Q: A glutamate on one strand of the target, a PAS domain S-box protein from Xanthomonas, draws a cluster of polar side chains from an 86-residue minibinder.

The target is: MRLSHLLGRVFSFWGRGLQHKVAAVDRVMAVIEFDLDGRILDANSNFLALMGYRLDEVVGQHHRMFVTAADRDSESYRHFWEGLRRGDFNAGRFCRLDRRGHEVWINASY

The starting binder is: MTREERRELLREVFREMAEEYRAAGDPNAELLARLAEDPDDEEAVLEFLEVFGRLRREVARERHRARGDPRIIYLAAYDPPDDDDQ

Predicted structure:
Amino acid sequence: MRLSHLLGRVFSFWGRGLQHKVAAVDRVMAVIEFDLDGRILDANSNFLALMGYRLDEVVGQHHRMFVTAADRDSESYRHFWEGLRRGDFNAGRFCRLDRRGHEVWINASY
Amino acid sequence: MTREERRELLREVFREMAEEYRAAGDPNAELLARLAEDPDDEEAVLEFLEVFGRLRREVARERHRARGDPRIIYLAAYDPPDDDDQ
Repeated sequence: MRLSHLLGRVFSFWGRGLQHKVAAVDRVMAVIEFDLDGRILDANSNFLALMGYRLDEVVGQHHRMFVTAADRDSESYRHFWEGLRRGDFNAGRFCRLDRRGHEVWINASY
Repeated sequence: MTREERRELLREVFREMAEEYRAAGDPNAELLARLAEDPDDEEAVLEFLEVFGRLRREVARERHRARGDPRIIYLAAYDPPDDDDQ
């Protein structure tokens, strides 16, 4: 048995525990993932149901698609993304827009 | 699913998580127990997002490491506006 195979089994055990914890988070949370430019990489079924989208409608698009017109052009929104790129933690209550343009208020962490 | 059905699902999931974490001796079991009692406890929700959002972000970063892009995790607790259907 190669050392890399044995280490892979050990890390899979630890990674499996972390994946289990993440799966539990995804059961209770709407989750969406972005790159540093704000492009959408993935979203879970809870997020898609909450916002009224299909996955293929959001992947590759920008986070600004969920933000009101007034906010998406604001200095505050620019600073929000600049902070996230630096690694700043940002948690609070946010107003977002679903597919039909209705306001959805969420408690979120970035 | 109705708002109340969703809340009950959240309570059940948080109970399961709290039991698992308690068995492992993880102090975050107490936070999860608070959320099992009240999934709309805003202080507990924000703490959950901070703690578990960080873990979820780390998993996302590992998954996308080959792309060289760190992940930013956008997590939300359920907070339905239909509380105002008066």

How do they fit together?

A: Every structure and outcome here is a prediction, and none has been checked by experiment. The binder's strand pairs with target strands on both sides, its helix 1 lies against target A24 and V28, and its helix 3 reaches that glutamate, E33. Edited residues are always the binder's, and the residues they touch are the target's.

Q: What does the first round, E20Q/E42I/D69E, do?

A: E20 in helix 1 hydrogen-bonds to H20, E42 in helix 3 grazes N107, and loop residue D69 sits near the like-charged D35. The predicted effect is neutral, so the edits are dropped. Q20 and E69 have no lasting partner, and I42 stays marginal.

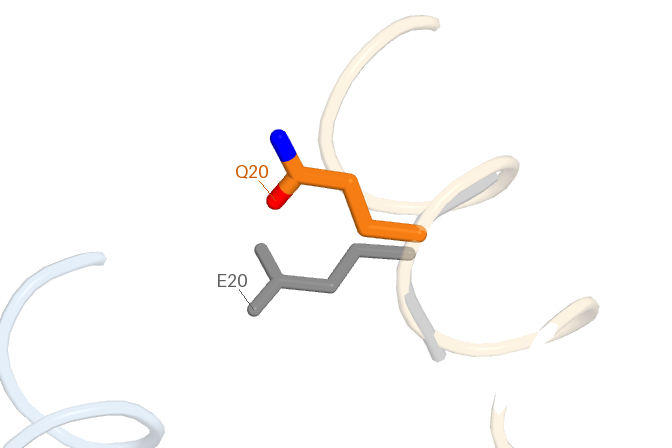
E20Q is shown with the old side chain gray and the new one orange; target residues, blue in close-ups, are too distant to appear. Each close-up shows one of several predicted models, with close polar atoms joined by dashes; the text follows the consensus of the predictions, so the two can differ.

Q: And L10R/F48H/A76G?

A: L10 in helix 1 touches V28, F48 in helix 3 covers V28 and M29, and strand residue A76 pairs with A30 and meets I106. The design ranks about the same and is not kept. R10 still reaches V28, H48 moves to V25, and G76 loses the pairing. New contacts with target L41 may compensate.

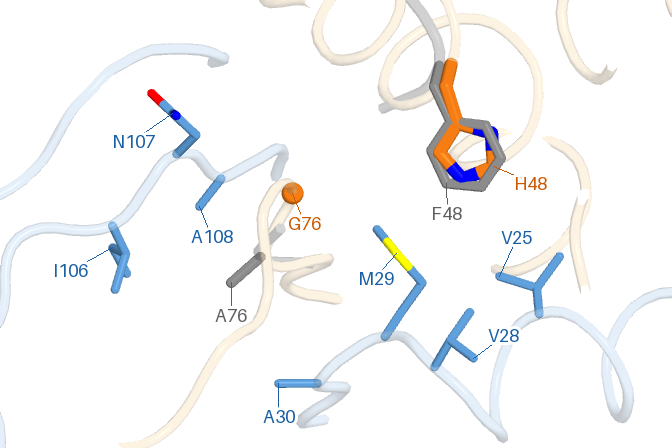
A76G and F48H are shown with target V25, V28, M29, A30 and I106.

Q: What about F48Y/L49M/D79N?

A: Beside binder F48, L49 rests against M29, A108 and S109, while loop residue D79 forms a salt bridge with R93. Predicted binding is weaker. M49 keeps its partners, Y48 loses V28, and N79 moves to L50. Losing the charge pair may matter, but no edit is isolated.

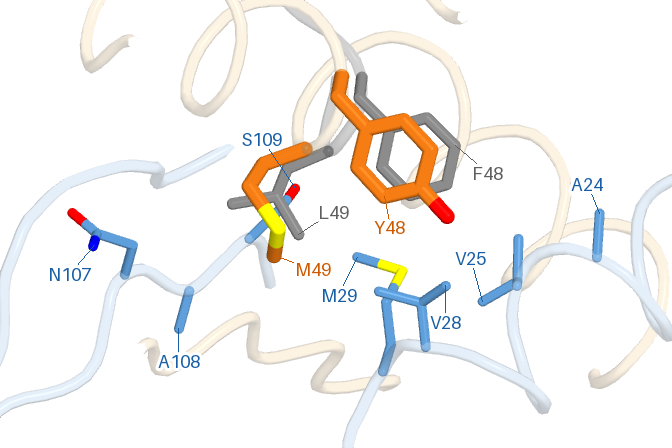
L49M and F48Y are shown with target V28, M29, A108 and S109.

Q: How does R56Y/I73L/D79Y fare?

A: R56 in helix 3 touches V22 and bridges to D26 and E33, I73 skims the target strands, and D79 pairs with R93. The set is predicted to be harmless, but is not kept. Y56 lies against V25 and V31, while L73 and Y79 make only glancing contact. Nonpolar packing perhaps offsets the lost salt bridges.

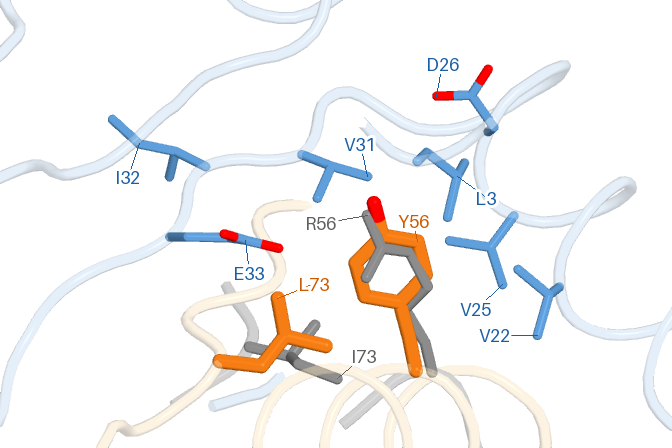
R56Y and I73L are shown with target V25, D26, V31 and E33.

Q: What happens with R71E?

A: R71, in the loop before the strand, leans on L41. Predicted binding is essentially unchanged, so arginine stays. The binder shifts and E71 meets L36. Helix 3 loses its bonds to target E33, possibly balanced by new ones from binder R57 to the G87 and D88 backbone.

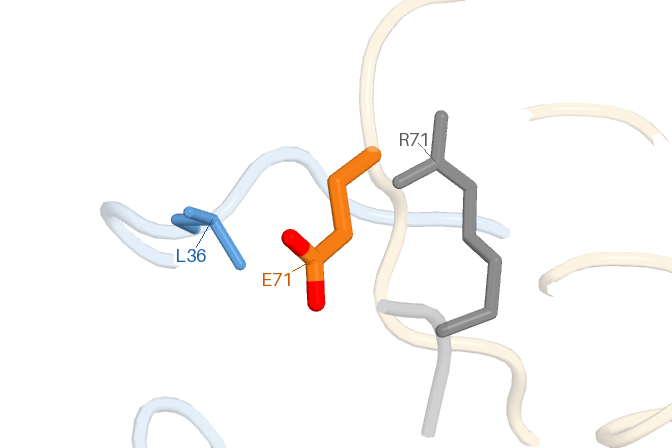
R71E is shown with target L36.

Q: And L49F?

A: L49 sits against M29, A108 and S109. The edit ranks worse. F49 trades A108 for N107, suggesting that a rigid ring fits this spot less well than leucine.

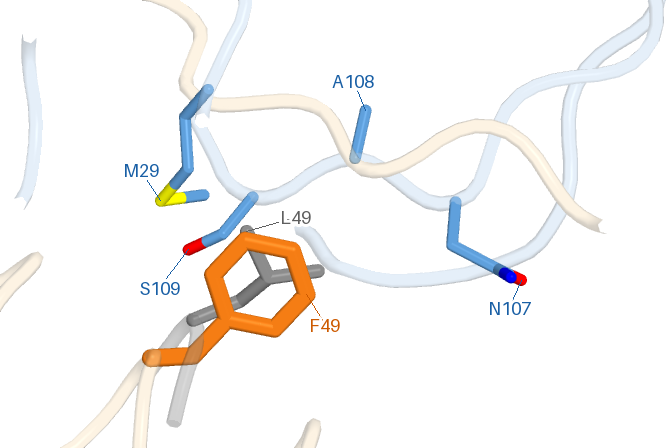
L49F is shown with target M29, N107, A108 and S109.

Q: What comes of R63L/H64Y/Y74M?

A: R63 and H64 in helix 3 both bond to E33. Strand residue Y74 pairs with I32, its ring among F34, F47, I106, A108 and Y110. The predicted effect is positive, and this becomes the best design so far. L63 finds F11, Y64 has no stable partner, and M74 keeps all the tyrosine's partners except F34. Flexible methionine may suit that nonpolar pocket, though the credit cannot be divided.

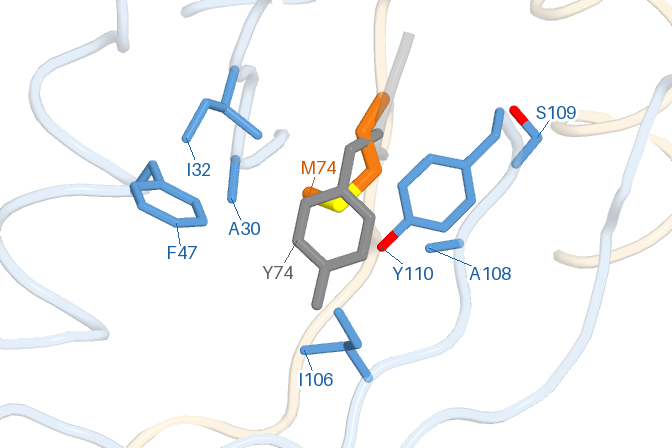
Y74M is shown with target I32, F47, I106, A108 and Y110.

Q: What does I73V do on that background?

A: I73 now rests against E33. Valine is predicted to bind better and is carried forward. It touches the same residue, while binder F14 and F52 regain V28 and V25. The smaller strand-friendly side chain may let the binder settle, but its own contacts do not explain the gain.

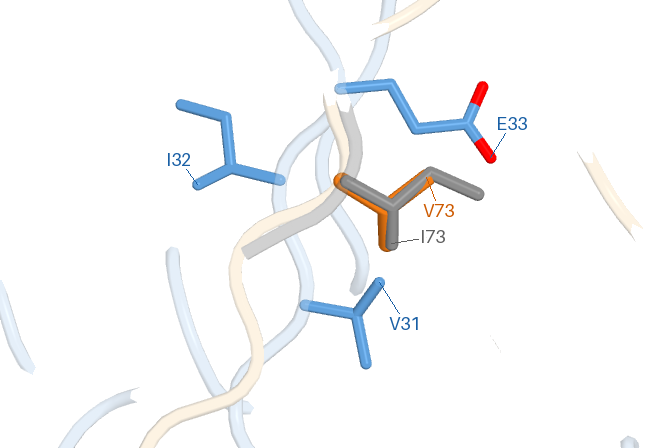
I73V is shown with target V31, I32 and E33.

Q: And L10I/I72V/V73E?

A: L10 touches V28, and V73 touches E33. Strand residue I72 pairs with F34 and nestles among L36, W81 and L84. Predicted binding is stronger, and all three edits stay. I10 keeps V28, and V72 keeps the pairing while contacting W81, L84 and Y110. E73 lies against V31 and, despite their like charges, E33. Valine may fit its hollow better, but it is not tested alone.

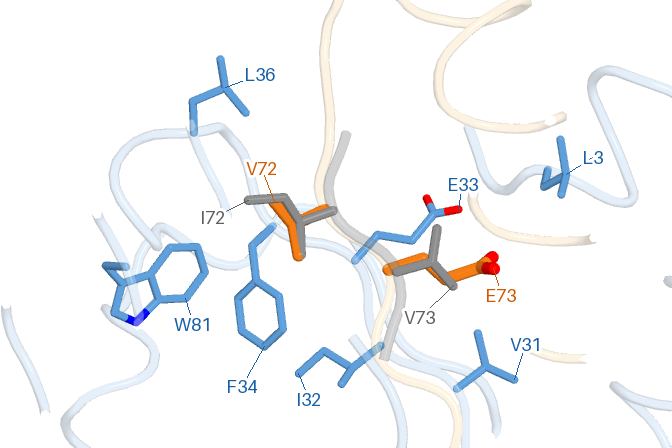
I72V and V73E are shown with target V31, E33, F34 and W81.

Q: What about V72R?

A: V72 pairs with F34 and sits in that hollow. The design ranks far worse. R72 loses both pairing and hollow, turning toward E33 and L41. A long, charged side chain probably cannot be housed there, and its new salt bridge does not compensate.

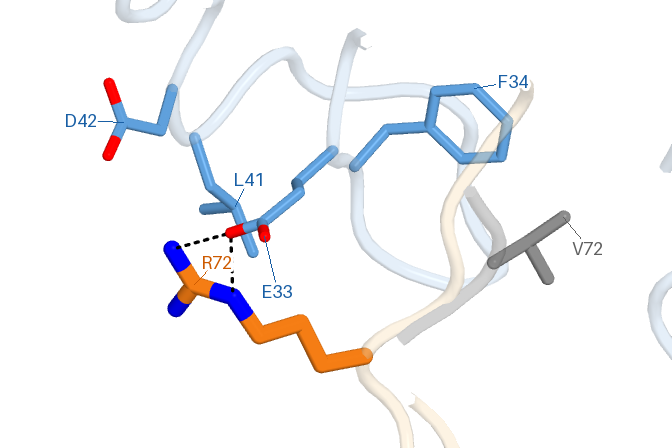
V72R is shown with target E33, F34 and L41.

Q: How does A77P do?

A: A77, just past the strand, makes a backbone hydrogen bond with N107. The edit is predicted to be harmful. P77 still touches N107 but loses the bond, probably because proline has no amide hydrogen to donate.

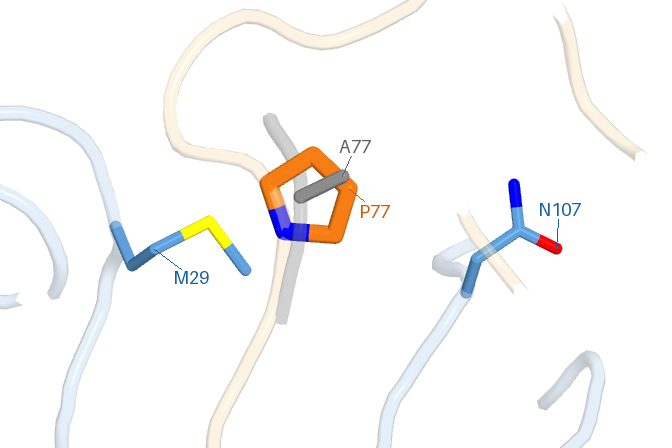
A77P is shown with target M29 and N107.

Q: And M74L?

A: M74 pairs with I32 and reaches F47, I106, A108 and Y110. Predicted binding is much weaker. L74 keeps the pairing but loses F47 and I106. Both tyrosine and methionine reach them, so the shorter, branched leucine seems to leave the pocket underfilled.

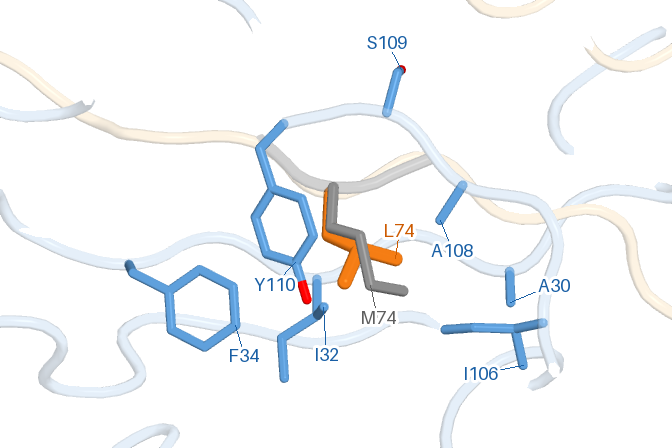
M74L is shown with target I32, I106, A108 and Y110.

Q: What does Y64R/V72E/A77G do?

A: In the best design so far, Y64 touches L3 and L6 and hydrogen-bonds to E33 and the M1 and L3 backbone. V72 fills its hollow, and A77 bonds to N107. The predicted effect is strongly negative. R64 holds only a salt bridge to E33. E72 and G77 keep their backbone bonds, but E72 leaves the hollow for L36. Charge at 72 is again a suspect, though the lost tyrosine contacts and glycine's flexibility could contribute.

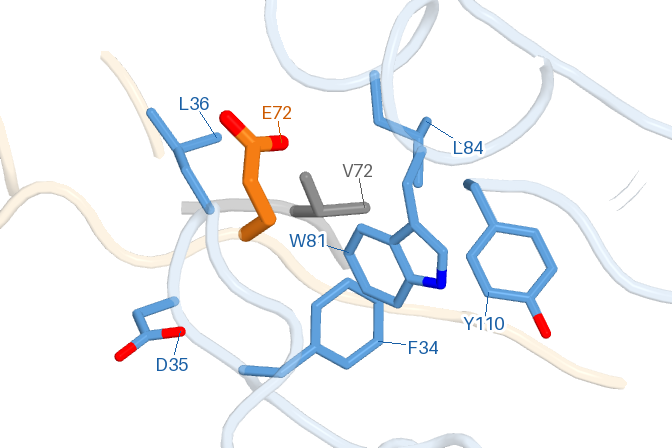
V72E is shown with target F34, L36, W81, L84 and Y110.

Q: What about R6W/P70R/V72I?

A: R6 in helix 1 hydrogen-bonds to N46, loop residue P70 touches L36, and V72 meets W81, L84 and Y110. This round ranks worse. W6 bonds to the V28 backbone instead, R70 keeps L36, and I72 trades Y110 for L36. Any of the three could be responsible.

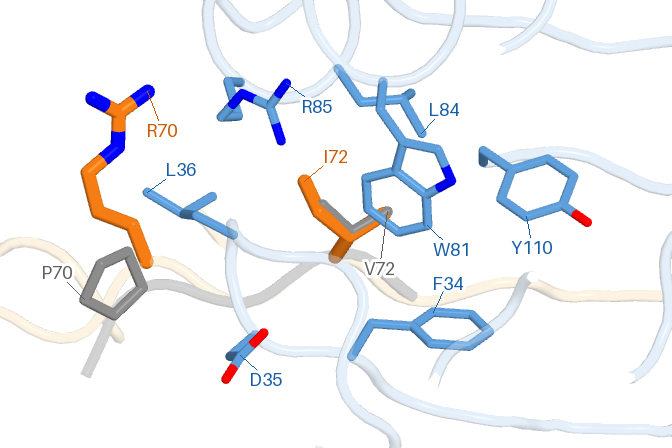
V72I and P70R are shown with target L36, W81, L84 and Y110.

Q: And V72I/E73V/A77P?

A: V72 occupies the hollow, E73 lies against V31 and E33, and A77 bonds to N107. The design is predicted to bind far worse. I72 stays in the hollow, V73 only brushes the target, and P77 again loses its backbone bond. Proline alone costs less, so the reversions at 72 and 73 probably add to the loss.

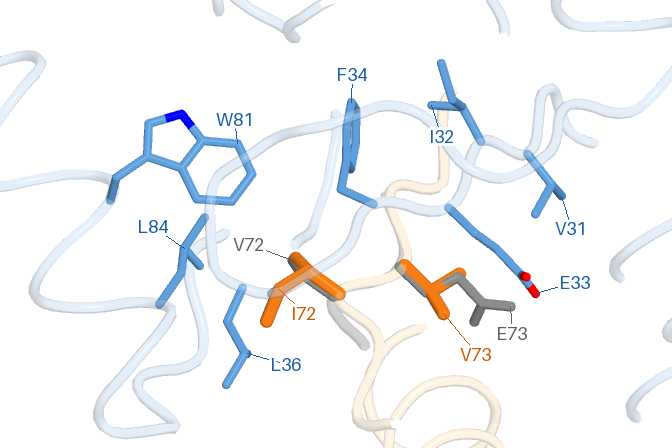
V72I and E73V are shown with target V31, E33, F34, W81 and L84.

Q: What happens with P81N?

A: P81, in the binder's tail, rests on A49. The edit is predicted to be very harmful. N81 finds no lasting partner, and binder Y78 loses M29. Proline may both supply a nonpolar contact and stiffen the tail.

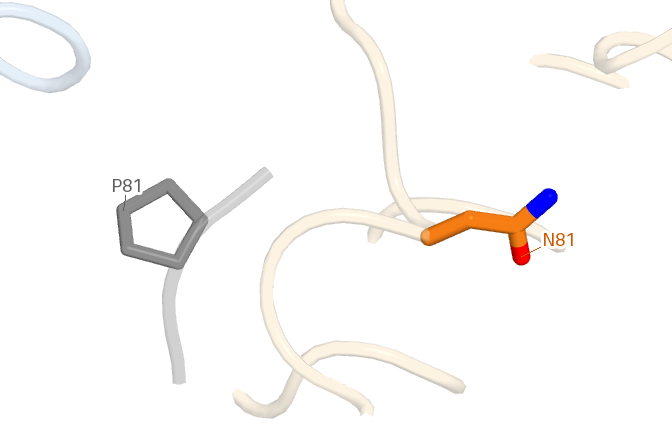
P81N is shown with no target residue near enough to draw.

Q: Which design is best overall?

A: The one from round nine, which differs from the start by L10I/R63L/H64Y/I72V/I73E/Y74M. It ranks far better than the start, and its interface is predicted with confidence.

Its sequence is: MTREERRELIREVFREMAEEYRAAGDPNAELLARLAEDPDDEEAVLEFLEVFGRLRREVARELYRARGDPRVEMLAAYDPPDDDDQ

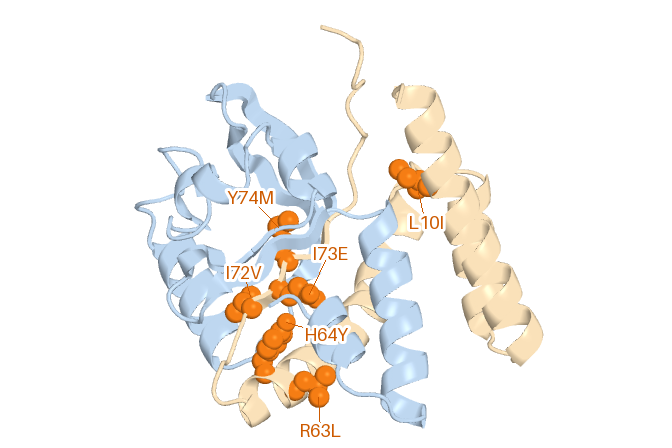
The whole final complex shows the target in pale blue, the binder in pale orange and the changed side chains as orange spheres.

Q: What does this target want from a binder?

A: The predictions favor a strand, with its following loop, whose backbone at binder positions 72 to 77 bonds to target F34, I32 and A30 on one side and S109 and N107 on the other. They favor a small nonpolar residue at 72, against W81, L84 and Y110, and a long nonpolar one at 74, reaching F47 and I106. Alanine suits 77, proline suits 81, and leucine suits 49.

Around that core, the best model covers target A24 and V28 with nonpolar helix 1 residues, and sets binder L63 and Y64 against the target's N-terminal leucines, though those edits are never tested alone. The predictions disfavor charge at 72, leucine at 74, proline at 77, asparagine at 81 and phenylalanine at 49.